The starting design was a nanobody set against an N-acetyltransferase domain-containing protein. All structures and effects on binding described here came from a structure prediction model and are presumably sensible estimates, but none was measured.

Target sequence: MDIHKLTEEEANEISTWTYDEPYTLYSFSGDAEVIEELLDGTYYGCCGENGEFIGYFCFGENAQVPGGRDANLYRGEDVVDIGLGMKPELTGKGMGEIFFQAGIAFATEELNSKMFRLSVATFNKRAIRLYKNIGFQVGPLFLSRGREFMLMEYERPSV

Starting design: EVQLVESGGGLVQPGGSLTLSCAASGFTFSIFKMAWYRQAPGKKRELVAGITRGGITNYADSVKGRFTISRDNAKNSVYLQMNSLRAEDTAVYYCAAREPILYGYPEPRRYWGQGTLVTVSS

Folding the sequences together gives this model.
């Protein structure tokens, strides 16, 4: 997989993405403010071997969930927070682990980090299972916008 | 607790200049979009200027070329330089902060200051 700074074409596509219930919280409004933020240098696009656009990553404090920030749960200076989203029509097709592992590998190499953190809505049992299988450990629960999230952390093994 | 505190409002003559400041606390300022809105008596609140976390700016047509928004992430502050002021610029000016778009559907949360009055004398 190829991970690169998000392009204008990719940002335009992402701004149109909508997800069905219960995943609607991951959708975008499609307005110009969305495009401006997607192109501000904090987002990365991911393409497959055939050049197909698969999804995006966002690393750092801008990937933190508002409710978790409000609760002061994002502690530690060496931990990279991960935000991500796959193209809606590609979700549920067994690509989630390969996609996520590519993002971890990129952050390890390009951001020089071995400590990772993410926040996942607790209704998303498939994603939680995937993260546990990779080695993420369950952490605190918190509310954000009336939705329950689970904070999870992972230290990538040296070998 | 989120706080946005505006300052720098006052009485100014037409053609004059004024600088508004907004000091922010209680959130990670550097990743929020910041904006100035205004509300004249009997009118709806309107966007004046916005600035993204990456520094991309936008302006209402009525103020373009006269007003400049800027931010200083080290001081957790956003500014509005207002030049060539006109009577129609008279309003209460509000500082606003918007959360990042990630996890913000259907609409990212916005926070508002108390406002500062700008009066341009006729």
């Amino acid at each position: 997989m190829d991970i690169h700074k998000l392009t204008e074409e990719e940002a335009n596509e992402i701004s149109t993405w909508t997800y069905d219930e219960p995943y609607t919280l991951y959708s975008f409004s499609g307005d110009a403010e969305v495009i401006e933020e997607l192109l501000d240098g904090t987002y990365y696009g991911c393409c497959g071997e055939n050049g197909e656009f698969i999804g995006y990553f966002c690393f750092g404090e801008n990937a933190q969930v508002p409710g978790g920030r409000d609760a002061n749960l994002y502690r530690g200076e060496d931990v990279v927070d991960i935000g991500l989203g796959m193209k809606p029509e590609l979700t549920g097709k067994g690509m989630g682990e390969i996609f996520f592992q590519a993002g971890i590998a990129f952050a390890t190499e390009e951001l020089n980090s071995k400590m990772f953190r993410l926040s996942v809505a607790t209704f998303n049992k498939r994603a939680i299972r995937l993260y546990k299988n990779i080695g993420f450990q369950v952490g605190p629960l918190f509310l954000s916008r009336g939705r329950e999230f689970m904070l999870m952390e992972y230290e990538r093994p040296s070998v | 607790e989120v706080q946005l505190v505006e300052s720098g409002g006052g009485l100014v003559q037409p053609g004059g200049s004024l600088t508004l400041s907004c000091a922010a606390s209680g959130f990670t300022f550097s990743i929020f979009k910041m904006a100035w809105y205004r509300q004249a008596p009997g009118k709806k609140r309107e966007l004046v200027a916005g600035i993204t976390r990456g520094g991309i700016t936008n302006y209402a047509d009525s103020v373009k070329g006269r007003f400049t928004i800027s931010r200083d992430n080290a001081k957790n502050s956003v500014y509005l330089q207002m030049n060539s002021l006109r009577a129609e610029d008279t309003a209460v000016y509000y500082c606003a902060a918007r959360e990042p778009i990630l996890y913000g559907y259907p609409e990212p949360r916005r926070y508002w200051g108390q406002g500062t009055l700008v009066t341009v004398s006729s």

Residues were numbered sequentially along each chain, without an antibody scheme. CDR3 made most of the contacts, laying I101, L102, Y103 and Y105 against a largely hydrophobic target surface that included Y26, F28, V34, Y56 and F149. The binder's K33, R53, R98 and R110 formed salt bridges along the target's acidic stretch of E33, E36, E37 and D40. This design served as the first template.

E107D, in CDR3, was predicted to diminish binding sharply. E107 had made a backbone hydrogen bond to target R145, and with aspartate the nanobody could not be placed reliably. Shortening a side chain need not break a backbone bond, so the contacts did not explain the loss.

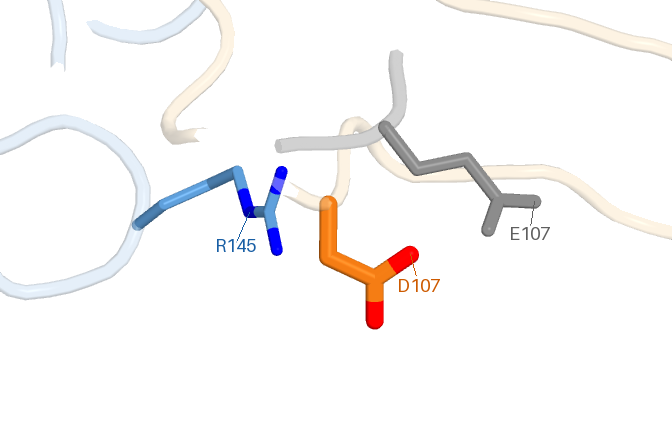
E107D beside target R145, with the old side chain in gray, the new one in orange and the target in blue. In every panel, a dashed line is a polar contact in that particular model; the text goes by what most predictions agree on, which may be fewer bonds.

S30A/P100L was computed to be strongly unfavorable. S30 in CDR1 had only grazed target E61, while P100 in CDR3 lay lightly against target E37, N62 and R69. No dependable complex emerged. Replacing the rigid proline may have disturbed the loop, though neither substitution was tested alone.

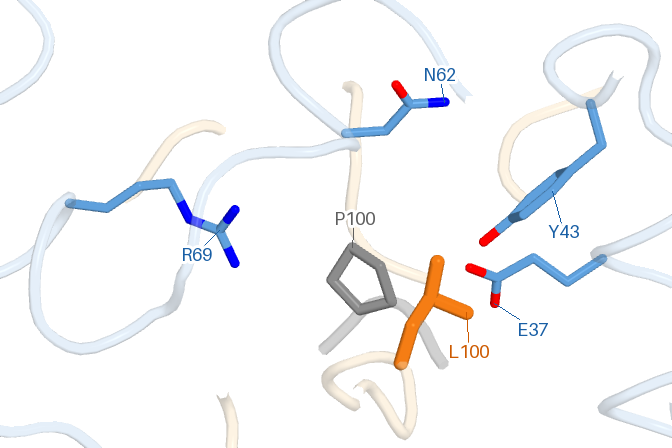
P100L laid onto the earlier pose, near target E37, Y43, N62 and R69.

G104F was expected to hurt badly. This CDR3 glycine had hydrogen bonded through its backbone to target R145, and the variant found no convincing position. A phenyl ring was perhaps too bulky for this part of the loop.

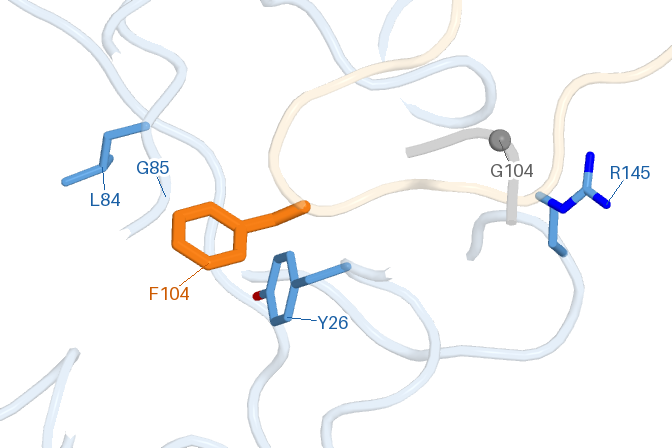
G104F laid onto the earlier pose, among target Y26, L84, G85 and R145.

I31N/T52L was predicted to boost binding and became the template. In CDR1, I31 had rested against target E61, N62 and R69, whereas the polar asparagine concentrated on R69 and formed hydrogen bonds with it. In CDR2, T52 had just reached target E36, but leucine lay against target E61. The binder's K33 lost its salt bridges, and framework residues Y37 and L47 met target E36. The nanobody seemed to have resettled, and the gain could not be assigned to either substitution.

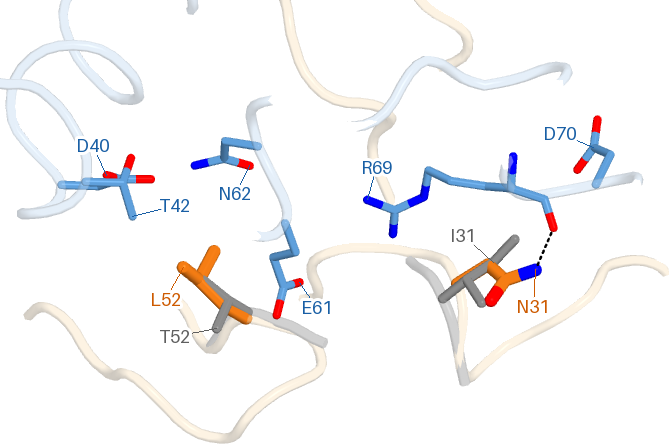
I31N/T52L with the old binder laid onto the new pose, near target D40, E61, N62 and R69.

Y103F/P106E, in CDR3, was computed to be unfavorable. Without its hydroxyl, the ring kept target Y26 and reached G83 but left L25, V65 and F149. Glutamate turned the proline's faint contact with target R147 into a salt bridge, which apparently did not make up for the lost packing.

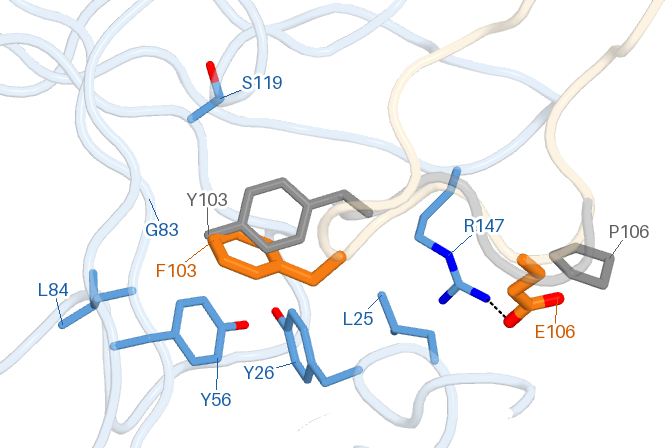
Y103F/P106E with target L25, Y26, G83 and R147.

Y105E/E107D/R109E was expected to hurt severely, and its placement was uncertain. In the template's CDR3, Y105 had leaned on target T24 and L25, and R109 had paired with target D70. Removing the ring and reversing that charge plausibly suited this acid-rich site poorly.

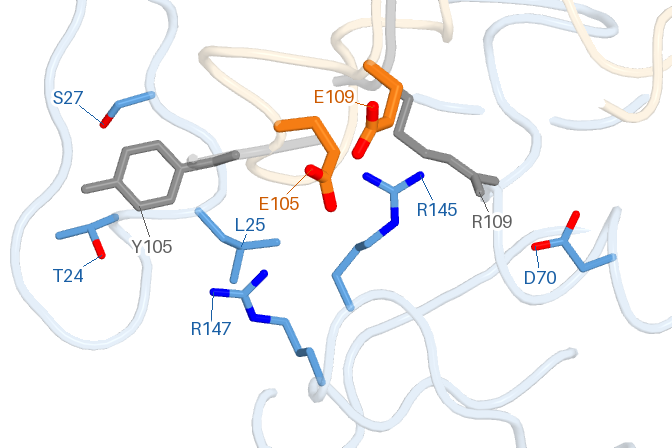
Y105E and R109E near target T24, L25, D70, R145 and R147.

N31I/P100S/R110Y was predicted to diminish binding. The restored isoleucine still touched target R69 but lost the hydrogen bonds. Serine kept the proline's contact with target N62 and added hydrogen bonds to target Q64 and R69, while tyrosine replaced arginine against target E33. The lost CDR1 bonds or a looser CDR3 may have outweighed the additions.

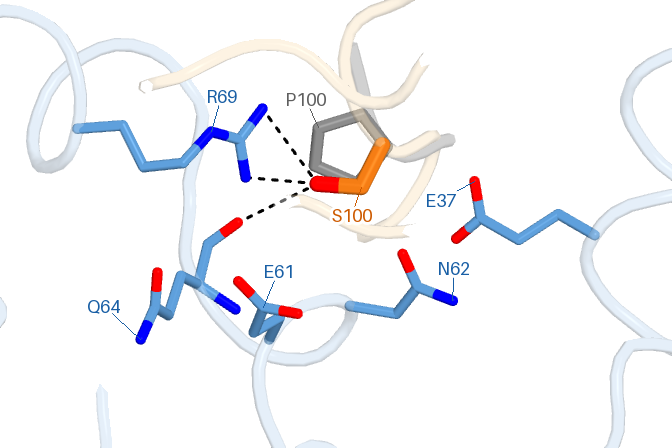
P100S with target N62, Q64 and R69.

E107D, now made on the I31N/T52L template, was computed to be about neutral. The backbone bond to target R145 survived, although binder R110 slipped off target E33. The earlier penalty for this substitution evidently depended on the surrounding design, and the template stayed as it was.

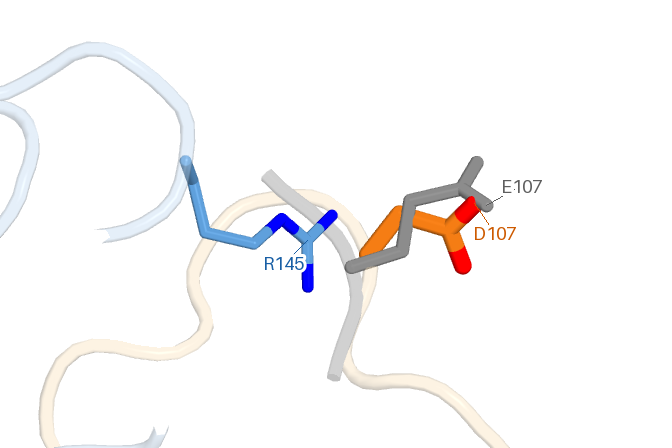
E107D next to target R145.

With P100R, binding was predicted to diminish greatly. Proline had sat against target N62, and arginine left the nanobody without a trustworthy placement. A long, positive side chain may have been hard to accommodate there, close to target R69.

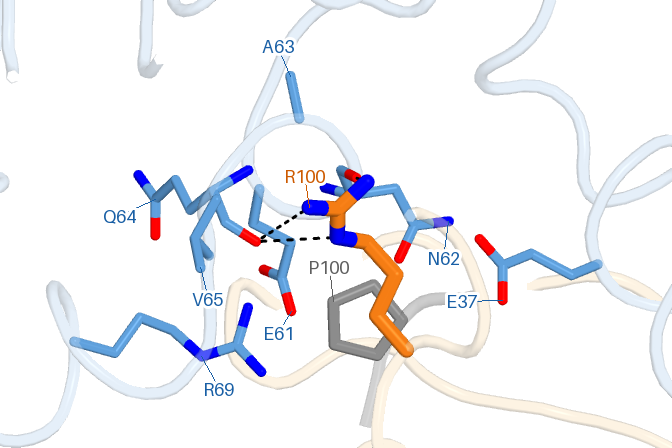
P100R surrounded by target E37, N62, Q64 and R69.

I101V/P106Q/R110K was expected neither to help nor to hurt, and was not kept. The smaller valine retained target F28, V34 and E37, exchanging L38 for E33. Glutamine reached target S144 and F149, and lysine formed salt bridges with target D31 and E33. Binder L102 and Y103 each lost some packing, possibly offsetting those gains.

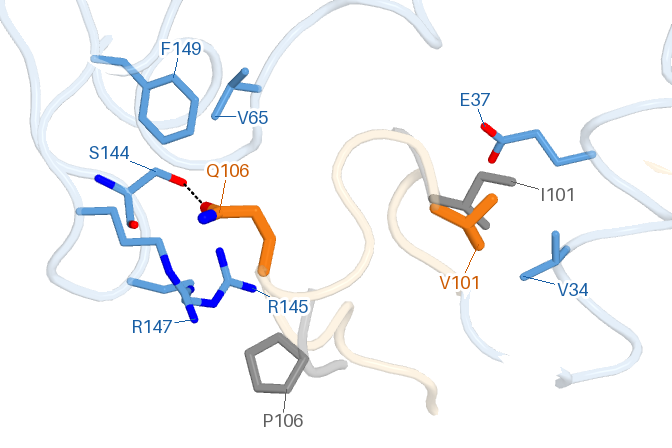
I101V and P106Q with target V34, E37, S144 and F149.

N31I/L102I/Y103F was computed to be highly unfavorable, with no reliable arrangement of the complex. It removed the asparagine bonded to target R69, moved the branch point of the leucine lying on target Y56, A63 and G83, and took the hydroxyl from the neighboring tyrosine. The separate costs could not be resolved.

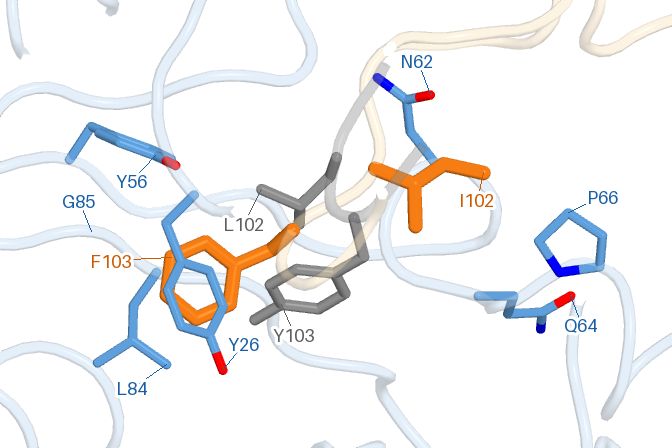
L102I and Y103F near target Y26, Y56, P66 and L84.

R98K, at the base of CDR3, left predicted binding about unchanged and was not carried forward. Like arginine, lysine lay against target E33 and paired with E36, and it added a salt bridge to E33. Either positive side chain seemed adequate beside this acidic helix.

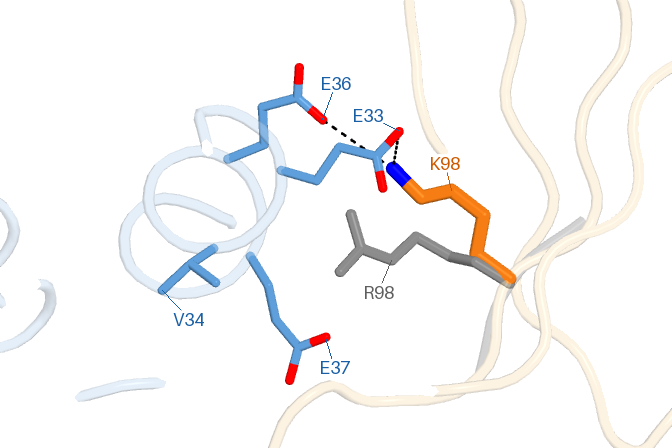
R98K facing target E33, V34, E36 and E37.

N31Y/N58K was expected to hurt considerably. Tyrosine rested on target R69 without the asparagine's hydrogen bonds, and lysine in CDR2 found no stable partner where N58 had brushed target D40. The nanobody shifted, losing the packing of Y37 on target E36 and of L52 on target E61, which probably contributed.

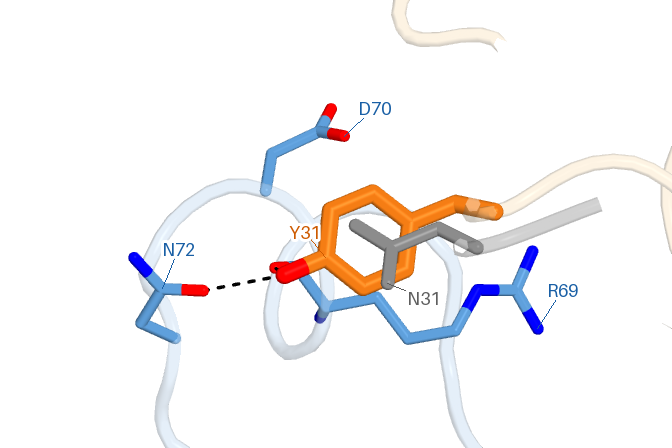
N31Y beside target R69, D70 and N72.

G104S/E107D/P108Y was computed to be favorable and became the template. Serine, far smaller than the phenylalanine tried earlier, settled against target P66. Aspartate kept the backbone bond to target R145 and also packed against it. Where P108 had scarcely reached the target, tyrosine offered its ring and a hydrogen bond to target E33. Binder L102 and Y103 gained hydrogen bonds too, suggesting a better fit across CDR3 that no single substitution could be credited with.

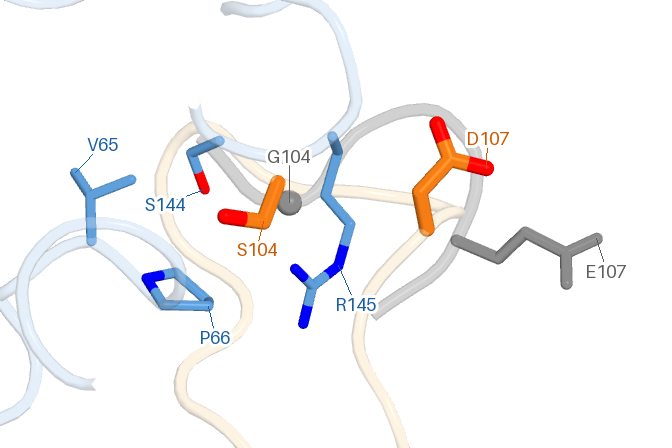
G104S and E107D with target V65, P66, S144 and R145.

R53G, in CDR2, was expected to help and was carried forward. This arginine had paired with target E37 and D40 at the start, but in the template it lay against target E61, close to the positive R69. Glycine kept the backbone hydrogen bond to E61, so relief of charge repulsion was the likely benefit.

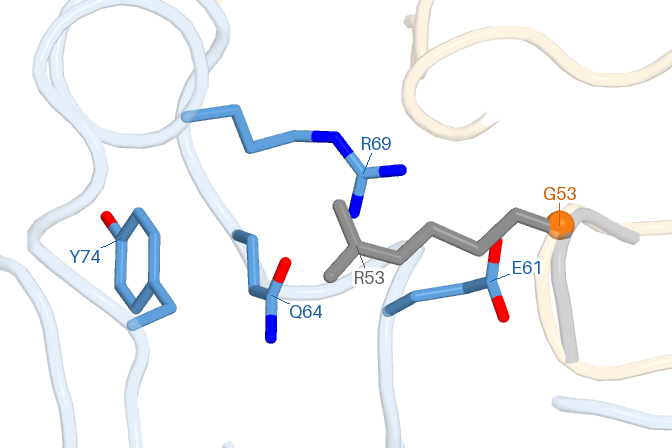
R53G near target E61, Q64, R69 and Y74.

L52S/G54K/L102Y was predicted to diminish binding steeply. In CDR2, serine exchanged the leucine's packing on target E61 for a hydrogen bond, and lysine lay along the same glutamate. In CDR3, tyrosine kept target Y56 and G83, traded C58 for F28 and bonded to the backbone of L84, while binder Y103 left target Y26 and G83 for S119. The larger ring may have displaced its neighbor, or lysine may have returned an unwelcome positive charge to CDR2.

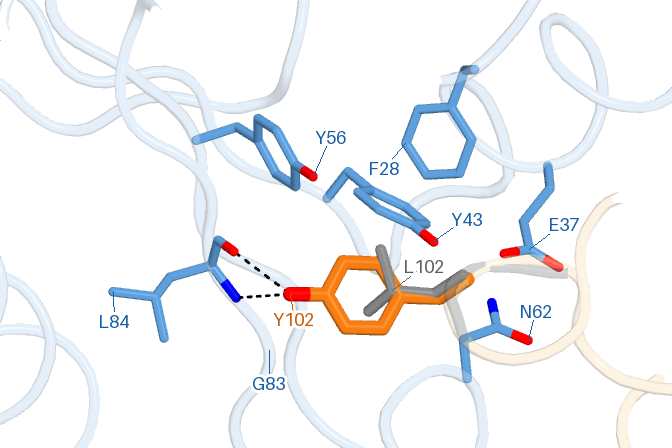
L102Y among target F28, E37, Y56, G83 and L84.

The best design overall carried I31N/T52L/R53G/G104S/E107D/P108Y and was computed to be far more favorable than the start, with a confidently predicted interface.

Final design: EVQLVESGGGLVQPGGSLTLSCAASGFTFSNFKMAWYRQAPGKKRELVAGILGGGITNYADSVKGRFTISRDNAKNSVYLQMNSLRAEDTAVYYCAAREPILYSYPDYRRYWGQGTLVTVSS

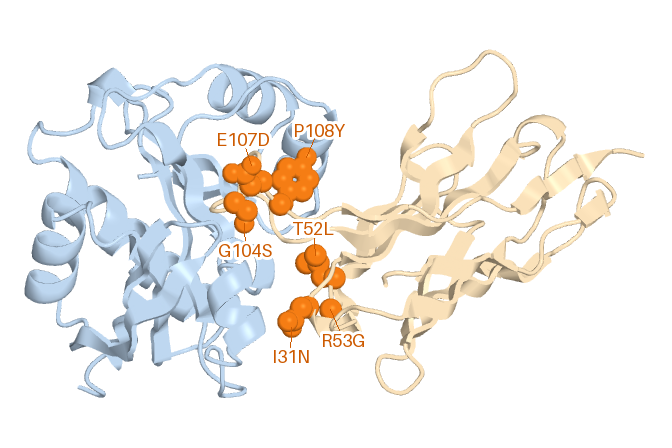
The whole final complex, with the target in pale blue, the binder in pale orange and the side chains changed from the start as orange spheres.

Taken together, the predictions favored a hydrophobic CDR3 core: an aliphatic side chain at binder position 101 against target V34, leucine at 102 against target Y56 and C58, and tyrosines at 103 and 105 against target Y26, F149 and F28. Around it, they favored positive residues at binder positions 98, 109 and 110, facing target E37, D70 and E33, with lysine tolerated at 98 and, in combination, at 110. Binder N31 bonding to target R69 and L52 resting on target E61 were favored as a pair, and binder S104, D107 and Y108 as a group. Glycine was preferred to arginine at 53, where the backbone held target E61.

The predictions disfavored replacing binder P100, placing a bulky ring at 104 and putting positive charge near target R69. Designs that gave up binder N31, altered L102 or Y103, or made 105 and 109 acidic also fared worse, though those substitutions always came with others. Extra hydrogen bonds or salt bridges were not enough to improve predicted binding when the packing of the CDR3 core suffered.